# Designing a minibinder against the acetylase RimI

The target is ribosomal protein S18 acetylase RimI, from Hyphomicrobiales.

Target sequence: MSSLDIREARAEDLEAIIRLHEEDELGSHGDTWTPETKPAYEAAFAAIARSPENVLFVAVDGGEVIGTFQLTFIPNLTGRGALRVKVESVKVKAARRSGGIGAKMMAFAEDYARTRGAAMLELTSNKTRKAAHRFYERLGFSQSHEGFKKKF

Starting binder sequence: PTLSQREQIEAILRDKRNKLREAEANKIRRLAEGSDPEQVRSAASQYALHVKRHARNAIEDVLAQ

The two are predicted to dock like this:
């Protein structure tokens, strides 16, 4: 069994990352990797890479990208400047789910955030994904707030 | 480099040093709390690499002015 390596994403990982999002049977983002969509993903990756407050990660097993997530560090006045970190876009390859990879990625995310000095790790999850809610609660997250979105 | 560029670079290096020092203290604190040593060390290593990369890029930007 290969050990899991969690590291910052590189440009060469981009296709694999997008294909993880593409295979999400419960997802509704419409992500796909084609010649027509590639430039938009490359531009987004470059913007993330330039930002010191955004880090895109991959989880690699035996040279294969099998998971991904992004951390966003949010400076905040409240809490006397307590630093918040949001976890975004968590995906595990469908064939590898239920093997503890999600828990390992979230533990890494917590340790990374706390190394940076974060006071809080937060995320949102679609209200219909009850299994995901139970997973995050087992990891110590509290469902304490409501989320509101307004599309343009 | 000009005097202004030198001052900017020194500020970048000071910020890098402060971030790495704080990260080391936070790592030690996490280990003292009984956190998984391999996970904590791996995450701290990745954060240090991130800090160093962005400091290098910021210095390169100053020098290209």
């Amino acid at each position: 069994m290969s050990s899991l390596d969690i590291r910052e994403a590189r440009a060469e990982d981009l296709e694999a990352i997008i294909r993880l999002h593409e295979e999400d049977e419960l997802g509704s983002h419409g992500d796909t990797w084609t010649p027509e969509t590639k430039p938009a993903y490359e531009a987004a990756f470059a913007a993330i890479a330039r930002s010191p407050e955004n880090v895109l990660f991959v989880a690699v097993d035996g040279g294969e990208v099998i998971g991904t997530f992004q951390l966003t560090f949010i400076p905040n006045l409240t809490g006397r400047g307590a630093l918040r970190v949001k976890v975004e876009s968590v995906k595990v390859k469908a064939a590898r789910r239920s093997g503890g990879i999600g828990a390992k990625m979230m533990a890494f995310a917590e340790d990374y955030a706390r190394t940076r000095g974060a006071a809080m790790l937060e995320l949102t999850s679609n209200k219909t994904r009850k299994a995901a809610h139970r997973f995050y609660e087992r990891l110590g997250f509290s469902q304490s707030h409501e989320g509101f979105k307004k599309k343009f | 480099p000009t005097l202004s560029q030198r001052e900017q670079i020194e500020a970048i290096l000071r910020d890098k040093r402060n971030k790495l020092r704080e990260a080391e203290a936070n790592k030690i604190r996490r280990l003292a709390e009984g956190s998984d040593p391999e996970q904590v060390r791996s995450a701290a290593s990745q954060y240090a690499l991130h800090v160093k990369r962005h400091a290098r890029n910021a210095i390169e930007d100053v020098l290209a002015q």

All structures and binding outcomes here are predicted by computer, not measured in a laboratory.

## Around the binder's first helix

What happens if we change asparagine 26 to arginine, in the binder's first helix? By the model, this design is far less likely to bind than the start, which remains our working design. Asn26 rests against the target's Thr115 and hydrogen bonds to the backbone of Arg114 and Thr115, whereas the arginine version has no reliable pose. A long, positive side chain probably cannot replace a short amide so near the target's own arginines.

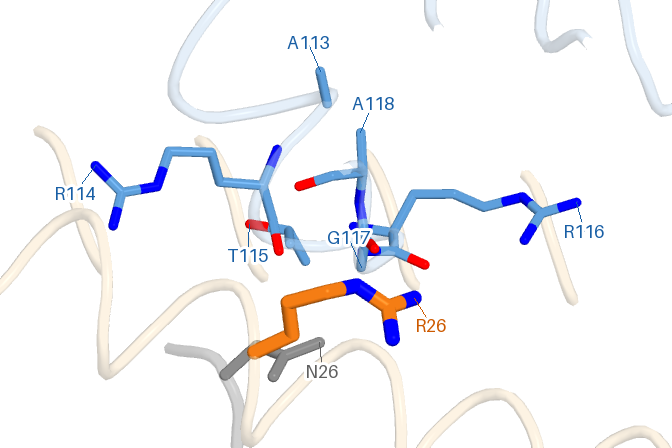
Asparagine 26 to arginine beside target Arg114 and Thr115, with the old side chain gray, the new one orange and target residues blue. These views use one predicted model apiece and draw its polar contacts as dashes; the text follows the consensus of the predictions, so the two can differ.

How about glutamate 22 to leucine, a turn earlier? The model makes binding far less likely. Glu22 only grazes the target's Arg116 and Gly117, yet with leucine the binder cannot be placed with confidence. Negative charge near Arg116 may matter, but such faint contact does not explain so large a loss.

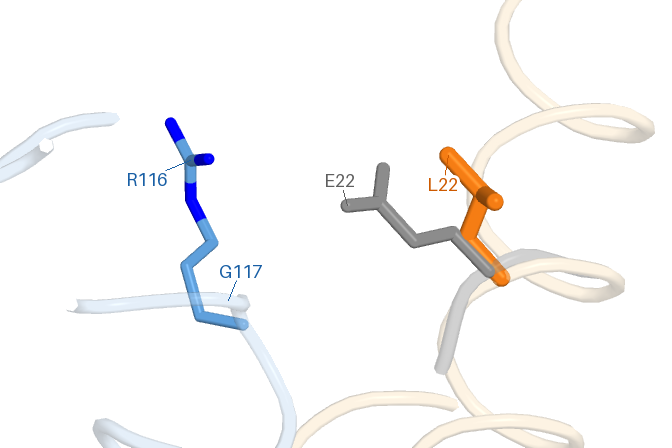
Glutamate 22 to leucine, near target Arg116 and Gly117.

What if arginine 30 to glutamate, in the first helix, comes with glutamine 39 to phenylalanine, in the second? The pair is predicted to be much less likely to bind. Arg30 forms salt bridges with the target's Glu110 and Asp111, while Gln39 lies against its Ala107 and Phe108 and hydrogen bonds to its Lys104 backbone. No dependable complex emerges after the change. Glutamate plausibly repels the target's acids, although either substitution could be responsible.

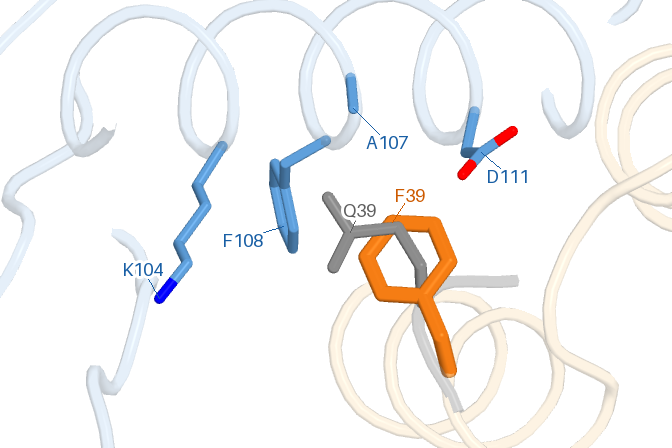
Glutamine 39 to phenylalanine, near target Ala107 and Phe108.

## Facing the target's Phe108 and Tyr112

How does the second helix take glutamine 39 to histidine together with tyrosine 47 to tryptophan? Binding becomes far less likely in the model. The binder's Tyr47 normally nestles against the target's Tyr112, Thr115 and Arg116, and this design finds no convincing position. Tryptophan may be too broad for that site, but its effect cannot be separated from the histidine's.

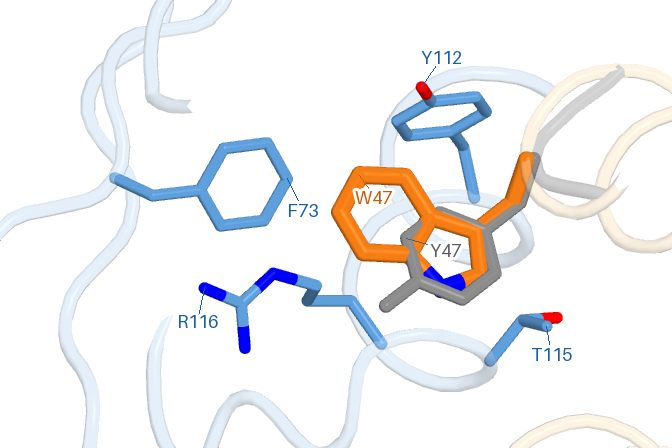
Tyrosine 47 to tryptophan, near target Tyr112, Thr115 and Arg116.

And glutamine 46 to tyrosine, midway along that helix? The model judges it far less likely to bind. Gln46 fits against the target's Arg7, Phe108 and Tyr112 and hydrogen bonds to the backbone of its Glu8. With tyrosine the pose is uncertain, perhaps because a rigid ring cannot reach that backbone as the flexible amide does.

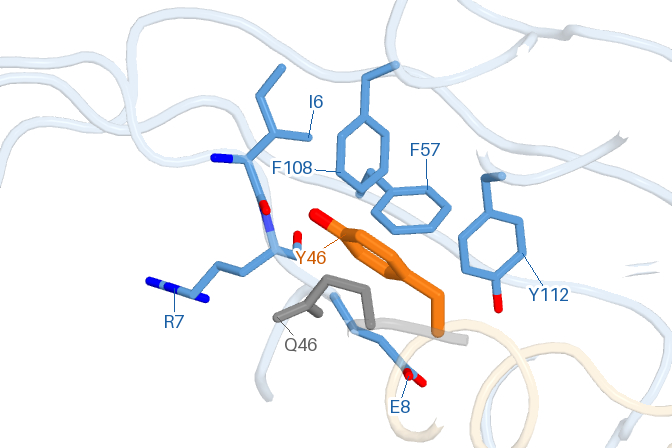
Glutamine 46 to tyrosine, near target Arg7, Glu8, Phe108 and Tyr112.

What does glutamine 39 to aspartate do alone? It leaves the design much less likely to bind, by the model. Glutamine's contacts with the target's Lys104, Ala107 and Phe108 give way to an unreliable placement. Aspartate is shorter and negatively charged, so it may both fall short of those partners and repel the target's nearby Asp111.

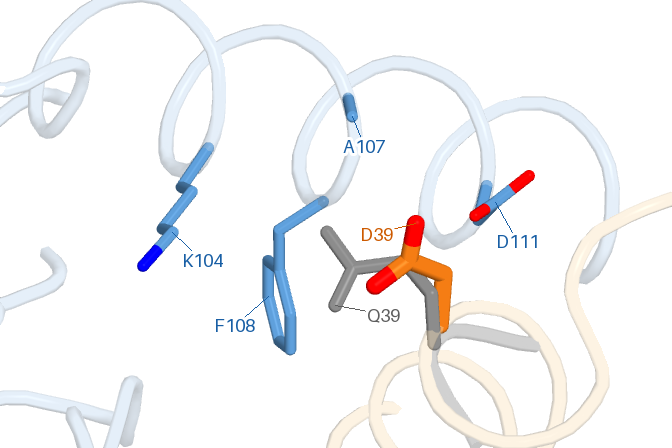
Glutamine 39 to aspartate, near target Lys104, Phe108 and Asp111.

## The first helix and the connecting loop

What should we expect from glutamate 22 to leucine plus glutamate 33 to serine, both in the first helix? The prediction is that binding is far less likely. Glu33 makes a salt bridge with the target's Arg114 that serine cannot supply, and no trustworthy pose results. Since Leu22 already does great harm alone, this says little about the value of that bridge.

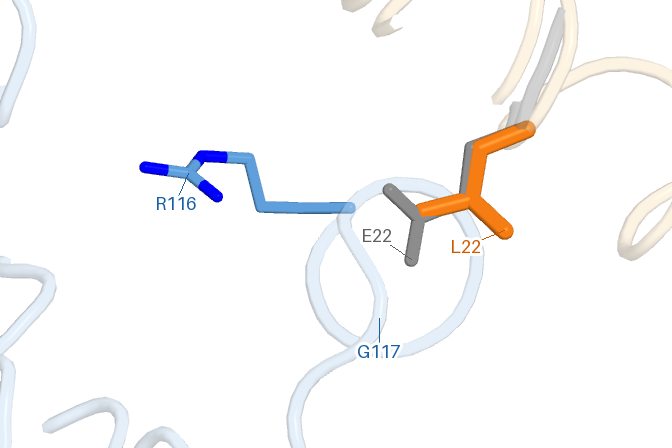
Glutamate 22 to leucine, beside target Arg116 and Gly117.

Where do we land with isoleucine 28 to glutamine, in the first helix, and serine 35 to arginine, in the loop? This design is more likely to bind, by the model, and both substitutions enter the working design. Neither residue at position 28 holds a steady contact with the target, nor does Ser35. Arg35, however, forms salt bridges with the target's Glu110 and Asp111, despite the like charge of Arg114 close by, while the binder's Arg30 gives up its bridge to Glu110. The new pairing is a plausible cause, though Gln28 may contribute.

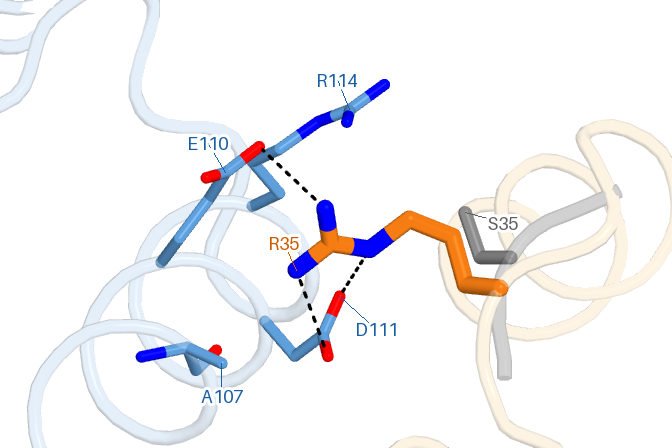
Serine 35 to arginine, near target Glu110, Asp111 and Arg114.

## Along the second helix

What comes of changing glutamine 39 to lysine? Against the new working design, the model finds binding far less likely. Gln39 now hydrogen bonds to the target's Asp111 while still lying on Ala107 and Phe108, and the lysine version has no settled pose. Lysine could in principle pair with Asp111, but taken with the aspartate result, this suggests the largely nonpolar patch accepts neither charge.

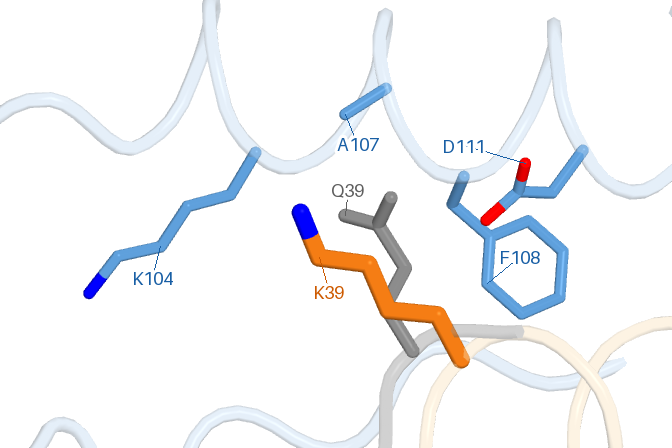
Glutamine 39 to lysine, near target Ala107, Phe108 and Asp111.

Farther along the helix, what about asparagine 57 to isoleucine? Binding is predicted to be more likely, and Ile57 joins the working design. Asn57 has no lasting contact with the target, whereas isoleucine brushes its Ala49 and Arg50. That is too little to explain the gain with certainty, and isoleucine may also help by suiting a helix better than asparagine does.

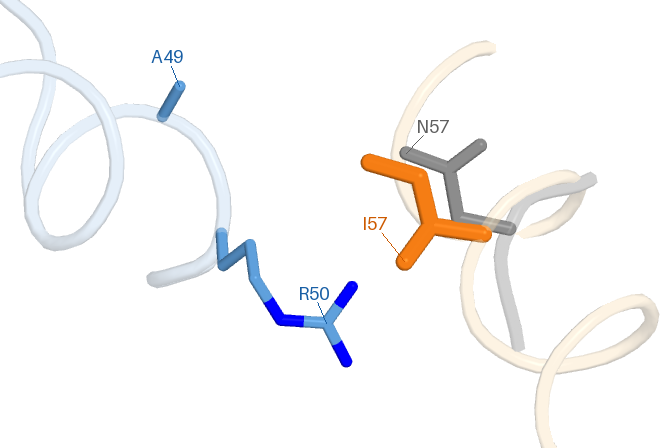
Asparagine 57 to isoleucine, near target Ala49 and Arg50.

How do alanine 44 to glutamine and aspartate 61 to tryptophan fare together? They make the design less likely to bind in the model. Position 44 only skims the target's Thr115 either way. Asp61, near the binder's end, has a salt bridge with the target's Arg50, and tryptophan puts no steady contact in its place. That loss is the likelier cause, though it is not isolated here. The bridge from the binder's Arg35 to the target's Asp111, which comes and goes between designs, returns without making up the difference.

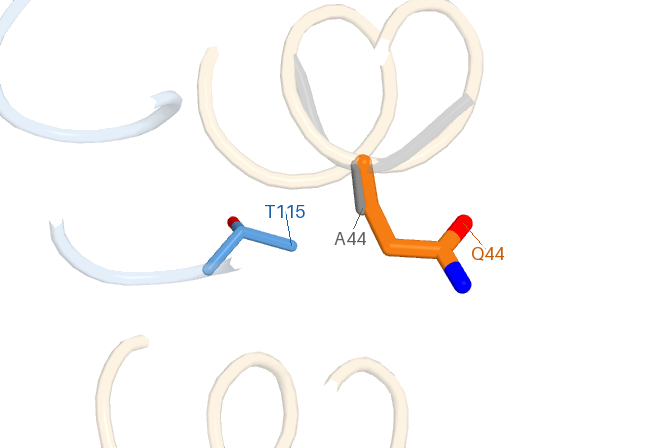
Alanine 44 to glutamine, near target Thr115.

What follows from histidine 54 to isoleucine? By the model, the result is far less likely to bind. His54 lies across the target's Arg50, Ser51 and Pro52, where a helix gives way to a loop, and hydrogen bonds to the Ser51 backbone. Isoleucine offers neither a flat ring nor a polar group, which may be why no clear pose is found.

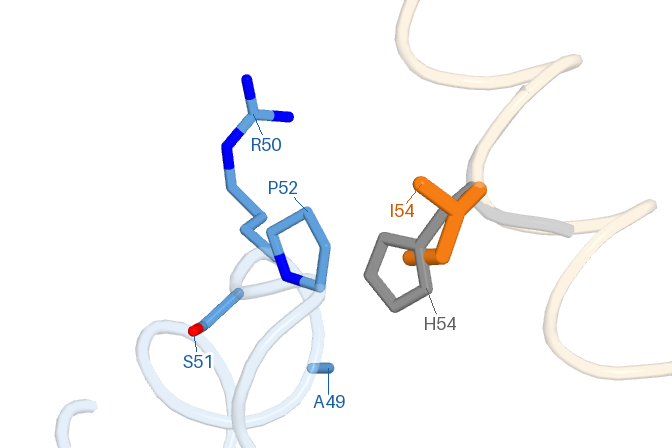
Histidine 54 to isoleucine, near target Arg50, Ser51 and Pro52.

What if we change alanine 43 to leucine? The model rates binding much less likely. Leucine touches the same target residues as alanine: Phe108, Asp111 and Tyr112. But the binder's Gln39 loses its packing against Ala107 and Phe108, and its Gln46 comes away from Tyr112. The larger side chain appears to act as a wedge, holding its neighbors off the surface.

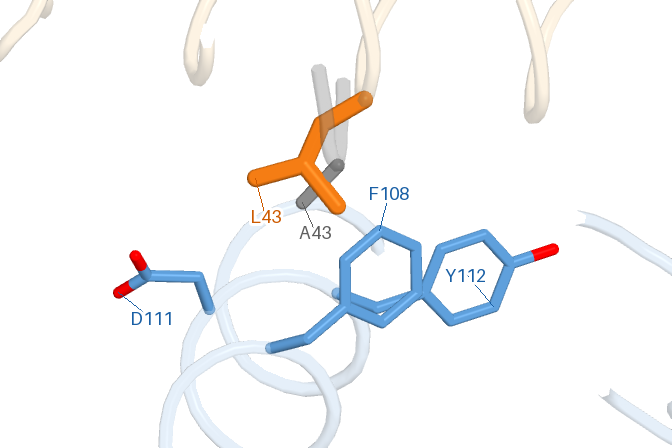
Alanine 43 to leucine, near target Phe108, Asp111 and Tyr112.

How does glutamine 39 to tryptophan compare? It is about as likely to bind, by the model, and the working design keeps glutamine. Tryptophan trades the packing on the target's Ala107 and Phe108 and the hydrogen bond to Asp111 for a glancing touch on Asp111. Meanwhile the binder's Arg35 regains its bridge to that aspartate, perhaps compensating. Bulk alone therefore seems tolerable here, so we cannot assume that phenylalanine and histidine cause the losses in their paired designs.

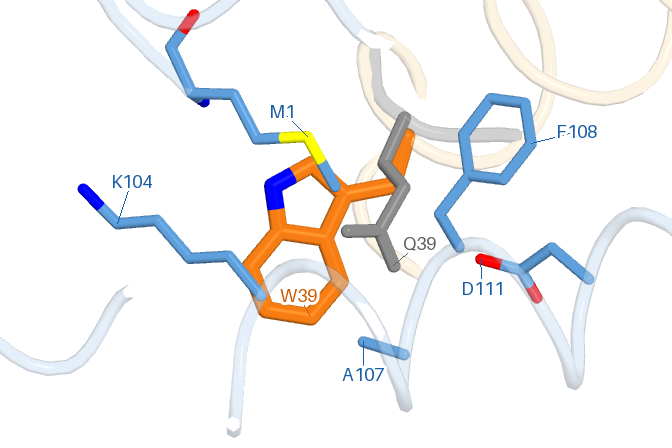
Glutamine 39 to tryptophan, near target Ala107, Phe108 and Asp111.

## The target's charged patches and their neighbors

Back in the first helix, what does arginine 30 to leucine bring? The model finds this design more likely to bind, so Leu30 is carried forward. Arg30 bridges to the target's Asp111 but also presses a positive charge against its Arg114. Leucine rests against both, while the binder's Arg35 picks up the Asp111 bridge and settles against the target's Glu110. The substitution probably relieves a crowd of positive charges while preserving the packing.

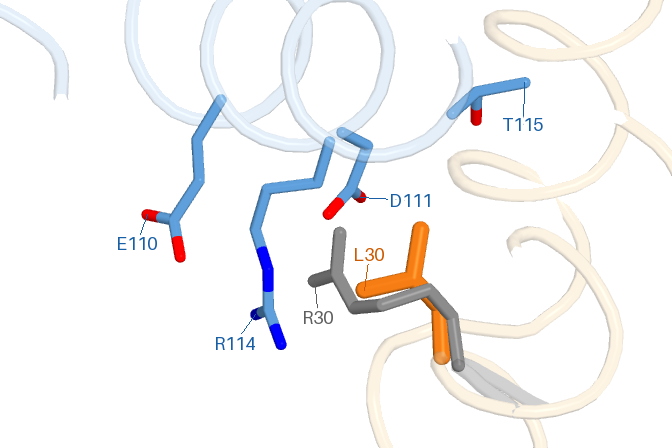
Arginine 30 to leucine, near target Glu110, Asp111 and Arg114.

What about aspartate 61 to glutamine, late in the second helix? Binding is far less likely, according to the model. The salt bridge to the target's Arg50 disappears, and glutamine finds no stable partner. Distant contacts go too: the binder's Leu30 and Gln39 lose their hold on Asp111, and its Arg35 no longer lies against Glu110. Together with the tryptophan design, this suggests that negative charge here anchors one end of the interface.

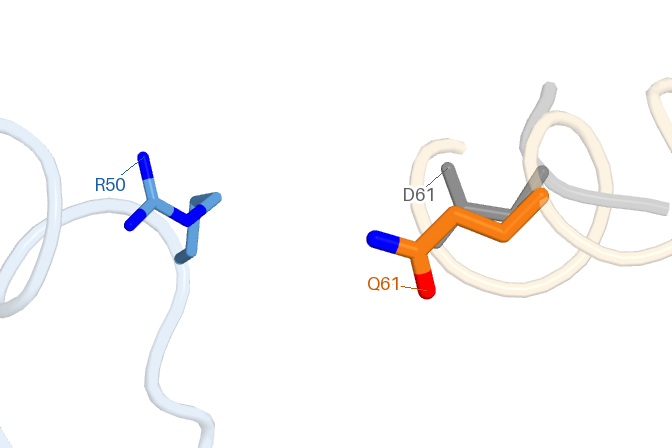
Aspartate 61 to glutamine, near target Arg50.

What happens when leucine 30 to tryptophan accompanies glutamine 46 to tyrosine, one in each helix? The combination is predicted to be far less likely to bind. Trp30 stays against the target's Arg114 and hydrogen bonds to its backbone, but leaves Asp111. Tyr46 keeps glutamine's packing partners but lacks the hydrogen bond to the target's Glu8, and the binder's His50 slips off the target's Val55. Tyr46 is the natural suspect, given its effect alone, so the role of Trp30 stays open.

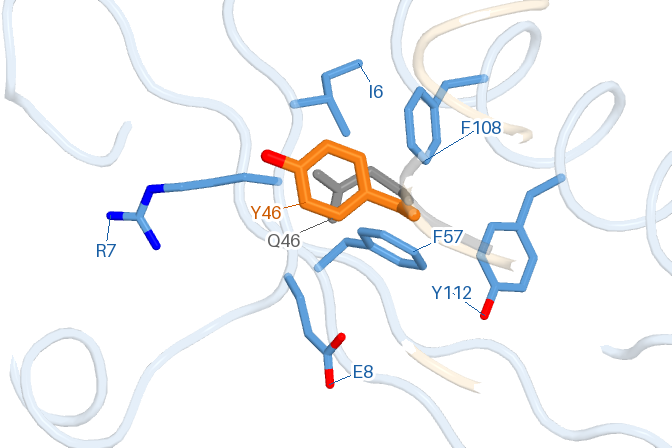
Glutamine 46 to tyrosine, beside target Arg7, Glu8, Phe108 and Tyr112.

And alanine 44 to serine, in the second helix? The modelled likelihood of binding is essentially unchanged, and alanine stays. Serine turns a faint touch on the target's Thr115 into a hydrogen bond. That bond may simply replace those both hydroxyl groups would otherwise make with water.

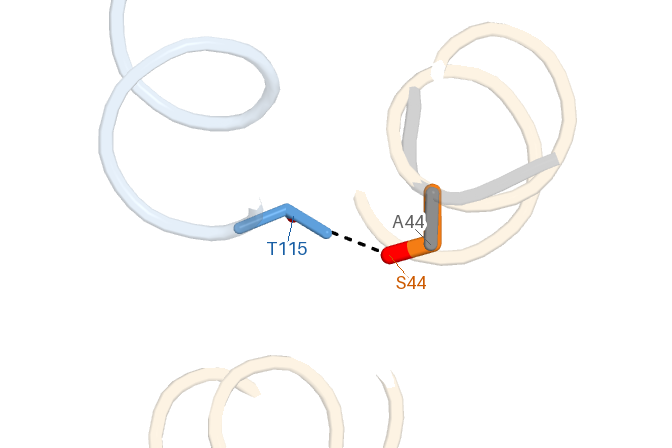
Alanine 44 to serine, near target Thr115.

How does the loop respond to arginine 35 to tyrosine? The design becomes less likely to bind, by the model, so arginine remains. Tyrosine leans on the target's Arg114 and hydrogen bonds to it, but the salt bridges to Glu110 and Asp111 are gone, and the binder's Leu30 loses its packing on Asp111. Pairing with the acids seems to be worth more than avoiding the like charge of Arg114.

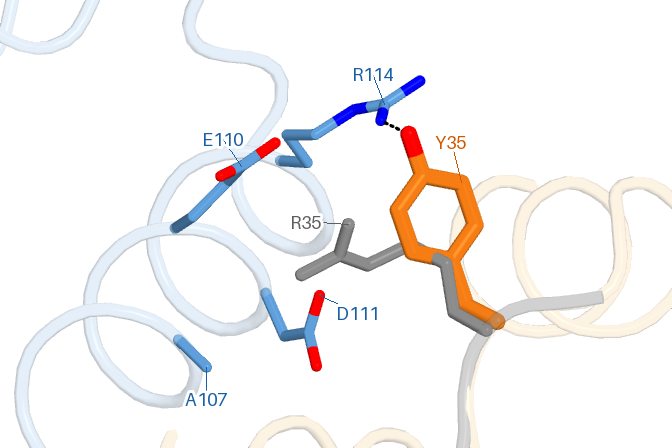
Arginine 35 to tyrosine, near target Glu110, Asp111 and Arg114.

## The interface as a whole

The best design carries Gln28, Leu30, Arg35 and Ile57. By the model it is far more likely to bind than the start, and its interface is predicted with confidence.

Final binder sequence: PTLSQREQIEAILRDKRNKLREAEANKQRLLAEGRDPEQVRSAASQYALHVKRHARIAIEDVLAQ

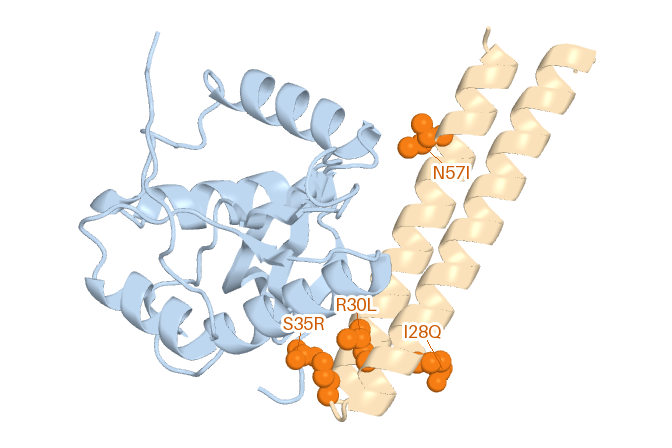
The whole final complex, with the target pale blue, the binder pale orange and side chains that differ from the start as orange spheres.

So what does RimI want from a binder? Around its Glu110, Asp111 and Arg114, the predictions favor arginine at binder position 35 to pair with the acids and a nonpolar leucine at 30 to pack beside them. At the other end, they favor aspartate at 61 opposite the target's Arg50, with isoleucine nearby at 57.

Elsewhere on the binder, they favor a small alanine at 43 and polar side chains able to reach the target's backbone: Asn26, Gln46 and His54, although His54 keeps only its packing in the final complex. The binder's Tyr47 and His50 add ring packing, and its Glu33 and Arg53 bridge to the target's Arg114 and Glu8 respectively, but none of these is tested alone.

The predictions argue against charge at binder position 39, extra bulk at 43, arginine at 26, tyrosine at 35 or 46, and removing the acid at 61. They also disfavor trading Glu22 or His54 for a branched, nonpolar side chain.